# Side-chain swaps in a minibinder against a DinB family protein

The starting design was a helical minibinder of 82 residues, modelled with its second and third helices lying against a DinB family protein from the Bacteroidota/Chlorobiota group.

Target sequence: MNNTLKAELWKQYGASLDMLENALVKCPDTLWDGEDKFWYNAYHCLFFTDYDLSTDPENFHPPEPYTMSEMDPSGIMPERTYSKEELISYLRHSREKARKLLARPIEELSIMRWNNQRRNYSMIEHLLHSMRHIQHHTGQLNMMLGRVDHDLPIWVSQTKIEL

Starting binder: MTPKERRQALIRRQVREVERQVREAARELGPRVTLKDMIAIARDVAMEGMHAGLTPPEKQQLKREAFKVVKREIRENERRHQ

Folding the sequences together gives this model.
């Protein structure tokens, strides 16, 4: 990892979060908790983004009001629908977590590993993997928006938010 | 096939993939494979973005069916190494 790669990785990871935020902002009220459960797809994405950004995934717990339901192998749902305002706030929490992670010295980032029970990645590979997951779910959300003939969110090539 | 039937076929395919990978882990690790190992596999295969077209109840169905496979396979592995 060098400073150029760190800056480029931030611009792209941040752009993936910006595109997710754009989808949340554009979602009409009728689609939010509609048949496709736009909110739940968004929440699932944000929960695992938050998990991916944890430096201690074994002991991960999300901030209030979120719970560990997404990790429960019995397939339970969250106890309630989360609002657009709640999930945008969760996204901003996750963005700040990503900024703090990538703001670390390159000497530290270069030797860091992210691992859980099954995965063991360098930070570069892990953040690329995490970004793919964010984009995957954002693509699904954009398809839901397109089906209701709604004003679609714009593409973000690079985040303009400073590292 | 109706859209709902296609989604059920997708669920069955993903459950079979969980089964395949969980059995592979059991073969590789023998008596050391743990329930946590198998749950992590099921989470990766069944719960990551591959079920994008599923409704929330169908996503939960997939999680539950994958977990049934995990419970069966960990018990079989324990029996095999008693």
């Amino acid at each position: 990892m060098n400073n150029t790669l760190k800056a480029e990785l931030w611009k792209q990871y941040g752009a993936s979060l910006d595109m997710l935020e754009n989808a949340l902002v554009k979602c009409p009220d009728t689609l939010w908790d509609g048949e496709d459960k736009f909110w739940y797809n968004a929440y699932h994405c944000l929960f695992f983004t938050d998990y991916d950004l944890s430096t201690d995934p074994e002991n991960f717990h999300p901030p209030e009001p979120y719970t560990m339901s997404e990790m429960d192998p019995s397939g339970i749902m969250p106890e309630r629908t989360y609002s657009k305002e709640e999930l945008i706030s969760y996204l901003r929490h996750s963005r700040e977590k990503a900024r703090k992670l990538l703001a670390r010295p390159i000497e530290e980032l270069s030797i860091m590993r992210w691992n859980n029970q099954r995965r063991n990645y360098s930070m570069i590979e892990h953040l690329l993997h995490s970004m793919r997951h964010i984009q995957h779910h954002t693509g699904q959300l954009n398809m839901m928006l397109g089906r209701v003939d709604h004003d679609l969110p714009i593409w973000v090539s690079q985040t303009k938010i400073e590292l | 096939m109706t859209p709902k039937e296609r989604r059920q076929a997708l669920i069955r395919r993903q459950v079979r993939e969980v089964e395949r990978q969980v059995r592979e882990a059991a073969r590789e690790l023998g008596p050391r494979v743990t329930l946590k190992d198998m749950i992590a596999i099921a989470r990766d295969v069944a719960m990551e973005g591959m079920h994008a077209g599923l409704t929330p109840p169908e996503k939960q169905q997939l999680k539950r069916e994958a977990f049934k496979v995990v419970k069966r396979e960990i018990r079989e592995n324990e029996r095999r190494h008693q």

Helix 2 brought charged side chains to the target. Its Lys36 formed a salt bridge with target Glu58, its Asp44 paired with target Arg118 and Arg119, and its Glu48 also reached Arg119. Helix 3 ran along the target loop from Pro73 to Met77, with binder Gln60 and Lys63 hydrogen bonding to the target's nearby Tyr40. From helix 1, Gln21 added a hydrogen bond to target Arg118.

All structures and binding outcomes here come from computed interfaces, and none was checked by experiment. Each step made one swap in the best design so far, called the template, and was judged against it.

## Step 1: E48L

The predicted effect of E48L was strongly negative. Glu48, on binder helix 2, had formed a salt bridge with target Arg119, and with leucine there the binder could no longer be placed reliably. Leucine offers an arginine neither charge nor hydrogen bonds, so the missing ion pair is the likely cause. The starting design remained the template.

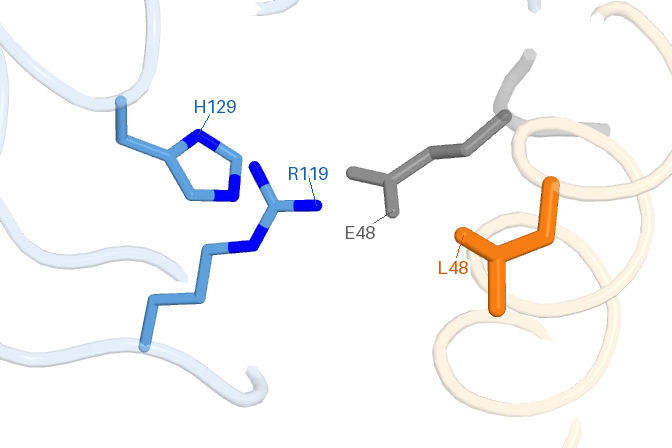
E48L laid onto the earlier design's pose near target Arg119 and His129, with the old side chain in gray, the new one in orange and target residues in blue. Dashes in these pictures mark polar contacts in a single prediction; the text goes by what most predictions agree on, which may be fewer bonds.

## Step 2: K36H

Predicted affinity fell with K36H. The helix 2 lysine had paired with target Glu58 and rested against target Gln117, whereas the variant had no trustworthy binding mode. Histidine is shorter and mostly uncharged at neutral pH, so it probably could not stand in as the glutamate's partner. The swap was dropped.

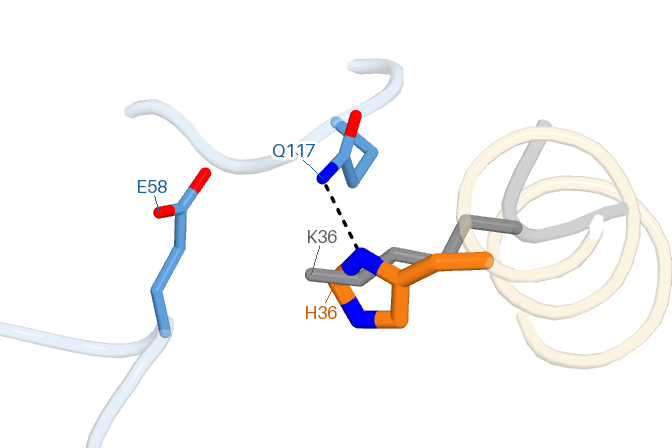
K36H beside target Glu58 and Gln117.

## Step 3: A52N

A52N was predicted to be harmless, though no help. Ala52 on helix 2 had only grazed target Gln140, and asparagine found no lasting partner. Binder Arg43 also lost its packing against target Phe48, at no evident cost. The position appeared peripheral, and the template kept its alanine.

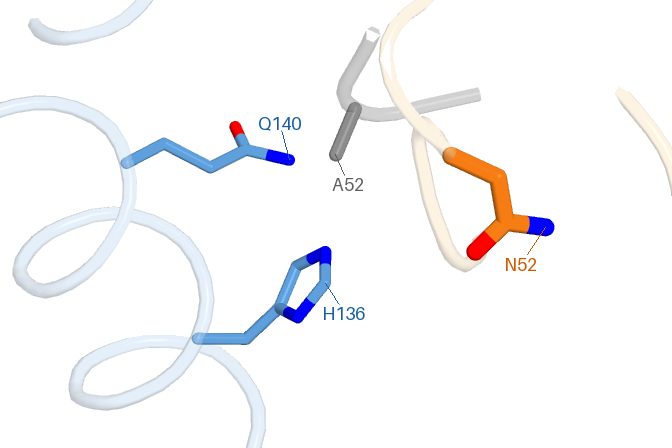
A52N with target His136 and Gln140.

## Step 4: M50F

M50F gave a predicted gain. Met50 on helix 2 had made no consistent contact, but phenylalanine packed against target His44. Its neighbours joined in: binder Met47 also met His44, and binder His51 packed against target His133 and hydrogen bonded to it. Binder Arg43 came away from target Phe48.

A rigid, flat ring plausibly suits this histidine-rich surface better than a flexible methionine, although some of the benefit may have come through the neighbours. This variant became the template.

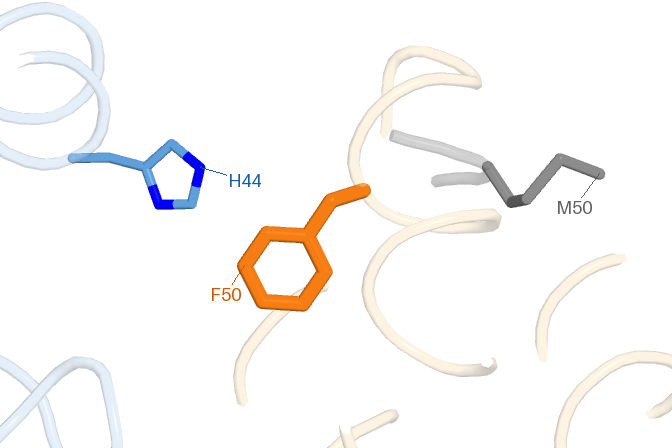
M50F next to target His44, with the old binder laid onto the new pose.

## Step 5: R64E

The R64E variant was expected to be a much weaker binder. In the template, Arg64 on helix 3 donated a hydrogen bond to the backbone of target Gly75. After the swap, no dependable placement emerged. Glutamate cannot donate that bond, and it would bring negative charge toward a stretch of the target that includes Glu70 and Asp72. Either could have contributed, and Arg64 stayed.

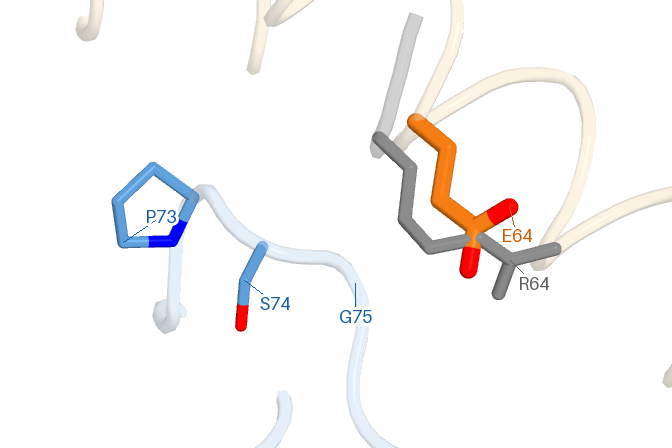
R64E alongside target Pro73, Ser74 and Gly75.

## Step 6: Q60T

Q60T brought a predicted loss. From helix 3, Gln60 had hydrogen bonded to target Tyr40 and the backbone of target Ile76, while lying against Gly75 and Met77 in the same loop. Threonine engaged only Gly75, through packing and a backbone hydrogen bond. Farther off, binder His51 lost its contacts with target His133 and His137.

Both side chains are polar, so the difference probably lay in reach: glutamine could span the gap between the target's helix and its loop. The template was unchanged.

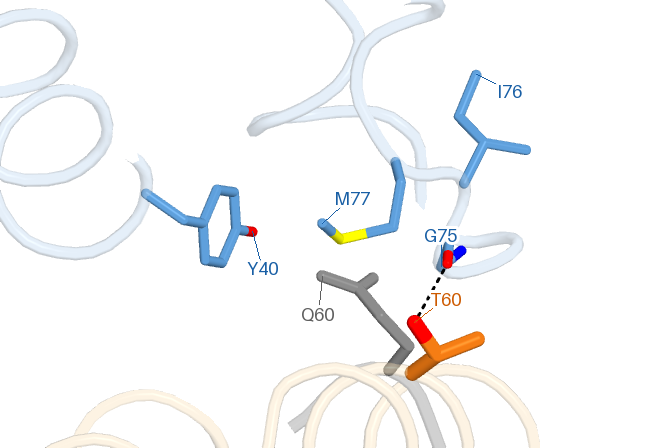
Q60T among target Tyr40, Gly75, Ile76 and Met77.

## Step 7: A42Q

With A42Q, predicted affinity rose. Ala42 on helix 2 had no stable contact with the target, while glutamine reached target Pro73, packing against it and hydrogen bonding to its backbone. Proline has no backbone NH, but its carbonyl can accept a bond from a side-chain amide, which likely made glutamine a good match.

Elsewhere, binder Phe50 gained packing against target His137, and binder Lys59 bonded to target Asn41. Binder His51 traded target His133 and His137 for a hydrogen bond to His136. The template now carried M50F+A42Q.

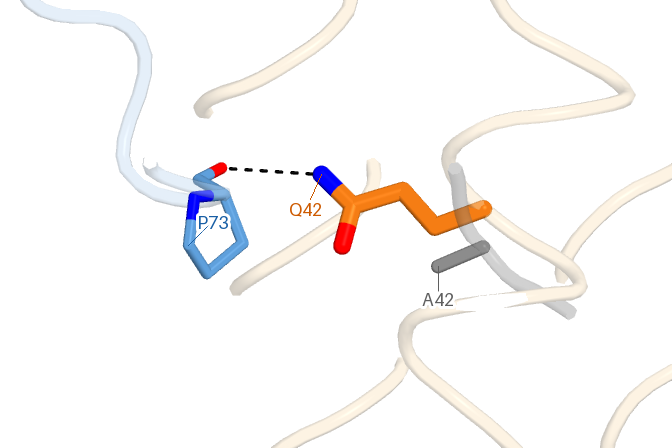
A42Q next to target Pro73.

## Step 8: Q42F

Q42F was predicted to be very harmful. It removed the amide that had bonded to the backbone of target Pro73, and the variant settled into no convincing complex. Aromatic rings often stack well on proline, but this one may have been too bulky for the space, and it had no donor to offer. Gln42 was retained.

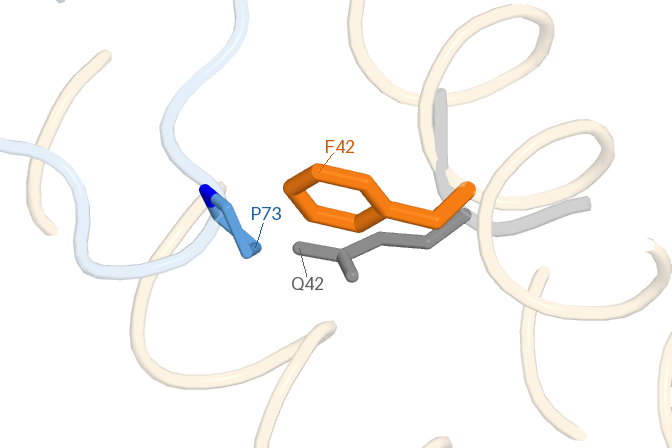
Q42F next to target Pro73.

## Step 9: P56H

The predicted effect of P56H was neutral. Pro56 on helix 3 lay against target Lys37 and Tyr40, and histidine kept both while adding target Met77. The surrounding contacts reshuffled: binder Lys63 replaced binder Gln60 as the hydrogen bond partner of target Tyr40, binder Lys59 let go of target Asn41, and binder Met47 touched target Pro73. Gains and losses may simply have cancelled. The swap was not carried forward.

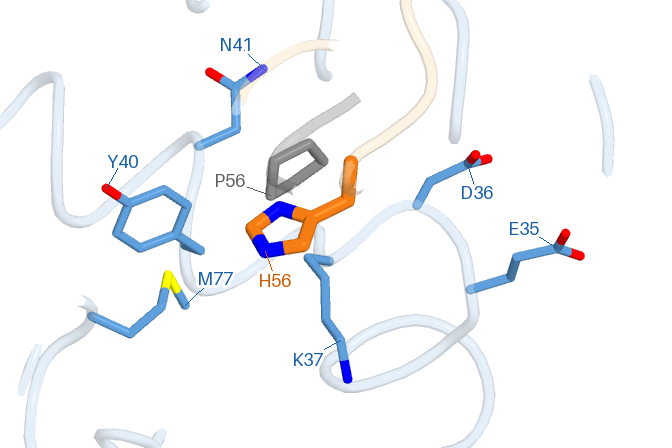
P56H with target Glu35, Asp36, Lys37, Tyr40, Asn41 and Met77.

## Step 10: I41W

Predicted affinity fell sharply with I41W. Tryptophan packed against target Arg118, as the helix 2 isoleucine had, and binder Asp37 gained packing against target Gln117. However, binder Asp44 stopped packing against Arg118, and binder His51 and Lys59 lost their hydrogen bonds to target His136 and Asn41, respectively.

The contact at position 41 does not itself explain so large a drop. The big indole ring may have shifted the binder enough to loosen distant contacts. The template kept Ile41.

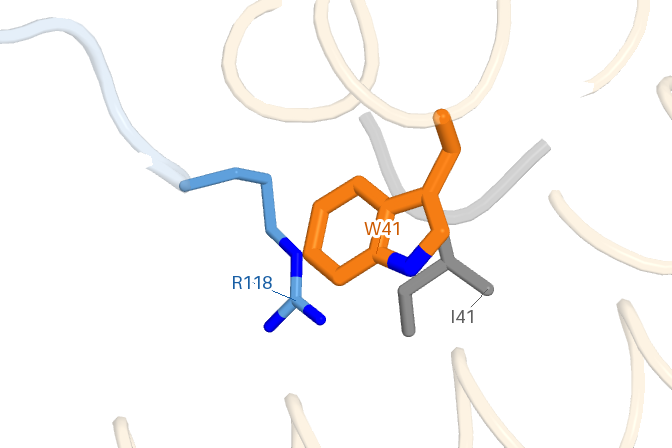
I41W beside target Arg118.

## Step 11: M47R

M47R left predicted affinity about where it was. In this template, Met47 on helix 2 rested against target His133. Arginine hydrogen bonded to that histidine and packed against target Phe48, but it also put a positive charge near target Arg119, and binder Phe50 lost touch with target His137. These costs plausibly offset the new contacts, and methionine stayed.

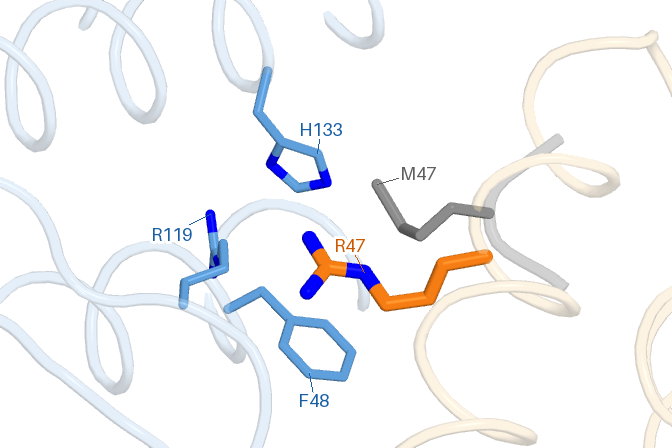
M47R among target Phe48, Arg119 and His133.

## Step 12: K59Y

K59Y produced a large predicted gain. Lys59 on helix 3 had hydrogen bonded to target Asn41, and tyrosine gave that up to pack against target Tyr40. Meanwhile, binder His51 recovered its hydrogen bonds to target His133 and His137, and now held target His136 through its own backbone.

Ring-on-ring packing probably buried more surface than the mobile lysine had, and the better-seated His51 may have added to the effect. The template became M50F+A42Q+K59Y.

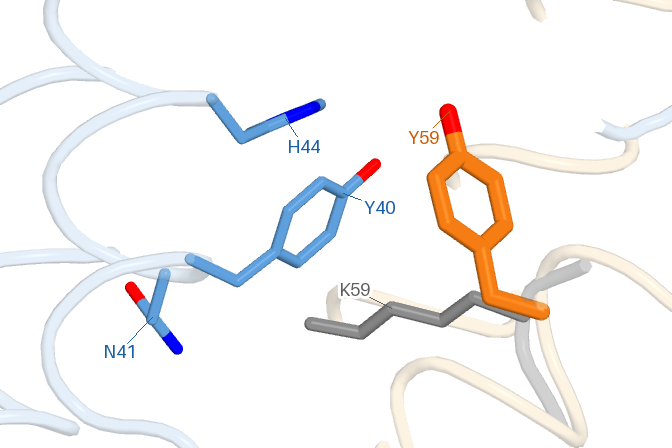
K59Y with target Tyr40, Asn41 and His44.

## Step 13: M47E

The M47E variant was expected to bind about as well as the template. Binder Met47 had by now come to lie against target His44 and Phe48. Glutamate kept the His44 packing and hydrogen bonded to target His44 and His133. Binder Lys36 and the backbone of binder Phe50 picked up target Gln117 and Gln140, respectively, while binder Gln21 lost target Arg118.

The new bonds may only have repaid the cost of stripping water from a carboxylate. With neutral, positive and negative side chains faring alike, position 47 looked tolerant. The swap was set aside.

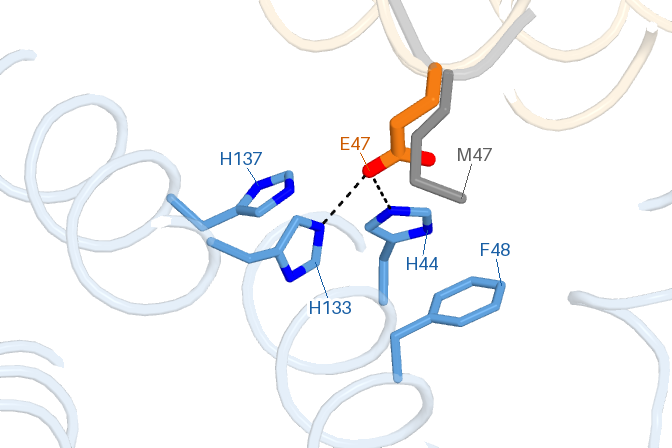
M47E among target His44, Phe48, His133 and His137.

## Step 14: Q42Y

For Q42Y, the predicted effect was negative. Like glutamine, tyrosine packed against target Pro73 and hydrogen bonded to its backbone, so the differences lay elsewhere. Binder Arg43 exchanged its packing against target Phe48 for a bond to the backbone of target Met71. Target Arg118 lost its hydrogen bond with binder Gln21 and its packing with binder Asp44.

Taken with Q42F, this suggests that a ring fits poorly here. The hydroxyl may have softened the loss, though the two swaps were made on different templates. Glutamine stayed.

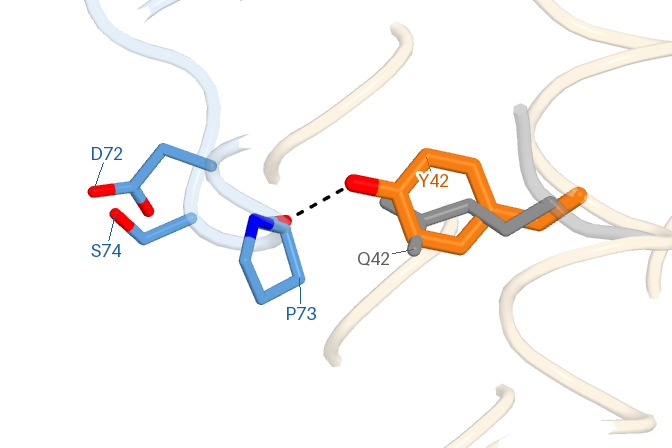
Q42Y alongside target Asp72, Pro73 and Ser74.

## Step 15: D37E

D37E made no appreciable difference to predicted binding. Asp37 on helix 2 had hydrogen bonded to target Gln117, which the longer glutamate merely brushed. That bond apparently contributed little, as is common when water can replace a polar partner. The template was left as it was.

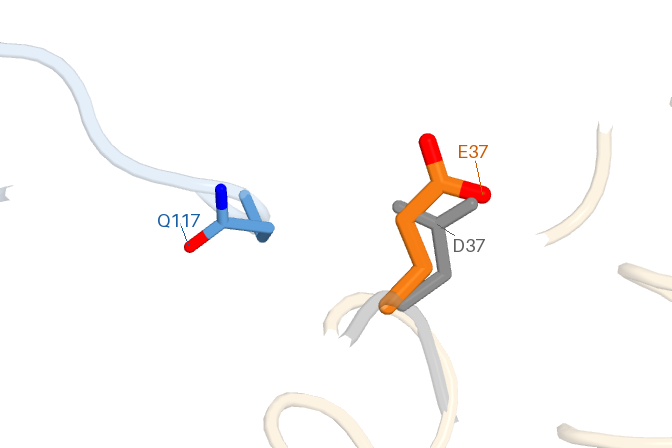
D37E beside target Gln117.

## The resulting design: A42Q+M50F+K59Y

The best design overall was the template from step 12. Its interface was modelled with confidence, and it was expected to be a much stronger binder than the start.

Final binder: MTPKERRQALIRRQVREVERQVREAARELGPRVTLKDMIAIQRDVAMEGFHAGLTPPEYQQLKREAFKVVKREIRENERRHQ

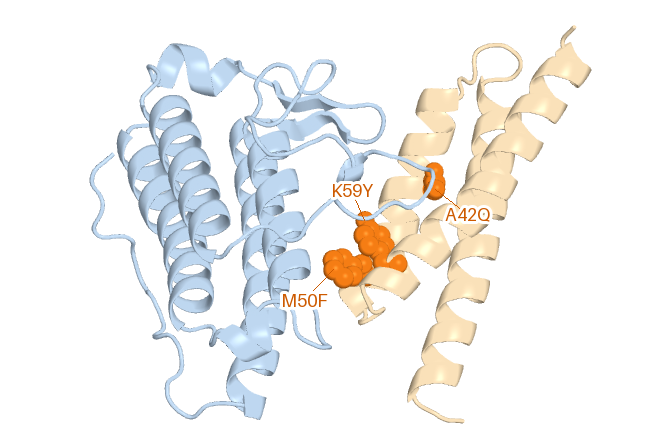
The whole final complex, with the target in pale blue, the binder in pale orange and the side chains of A42Q+M50F+K59Y as orange spheres.

## What this target wants from a binder

The predictions favored aromatic side chains against the target's helical surface: binder Phe50 on target Tyr40, His44 and His137, and binder Tyr59 on target Tyr40. Beside them, binder His51 hydrogen bonded into the target's histidine cluster. Along the target loop from Pro73 to Met77, they favored long polar side chains able to bond to the backbone, namely binder Gln42, Gln60 and Arg64. They also favored keeping the charges that complemented the target in the starting design, an acid at binder position 48 and a lysine at 36, although the Glu48 salt bridge was not among the final contacts.

Binder positions 37, 47, 52 and 56 tolerated the swaps tried, with no predicted benefit. The changes to avoid, on these predictions, were removing the charge at 36 or 48, reversing it at 64, shortening Gln60, and putting a bulky ring at 41 or 42.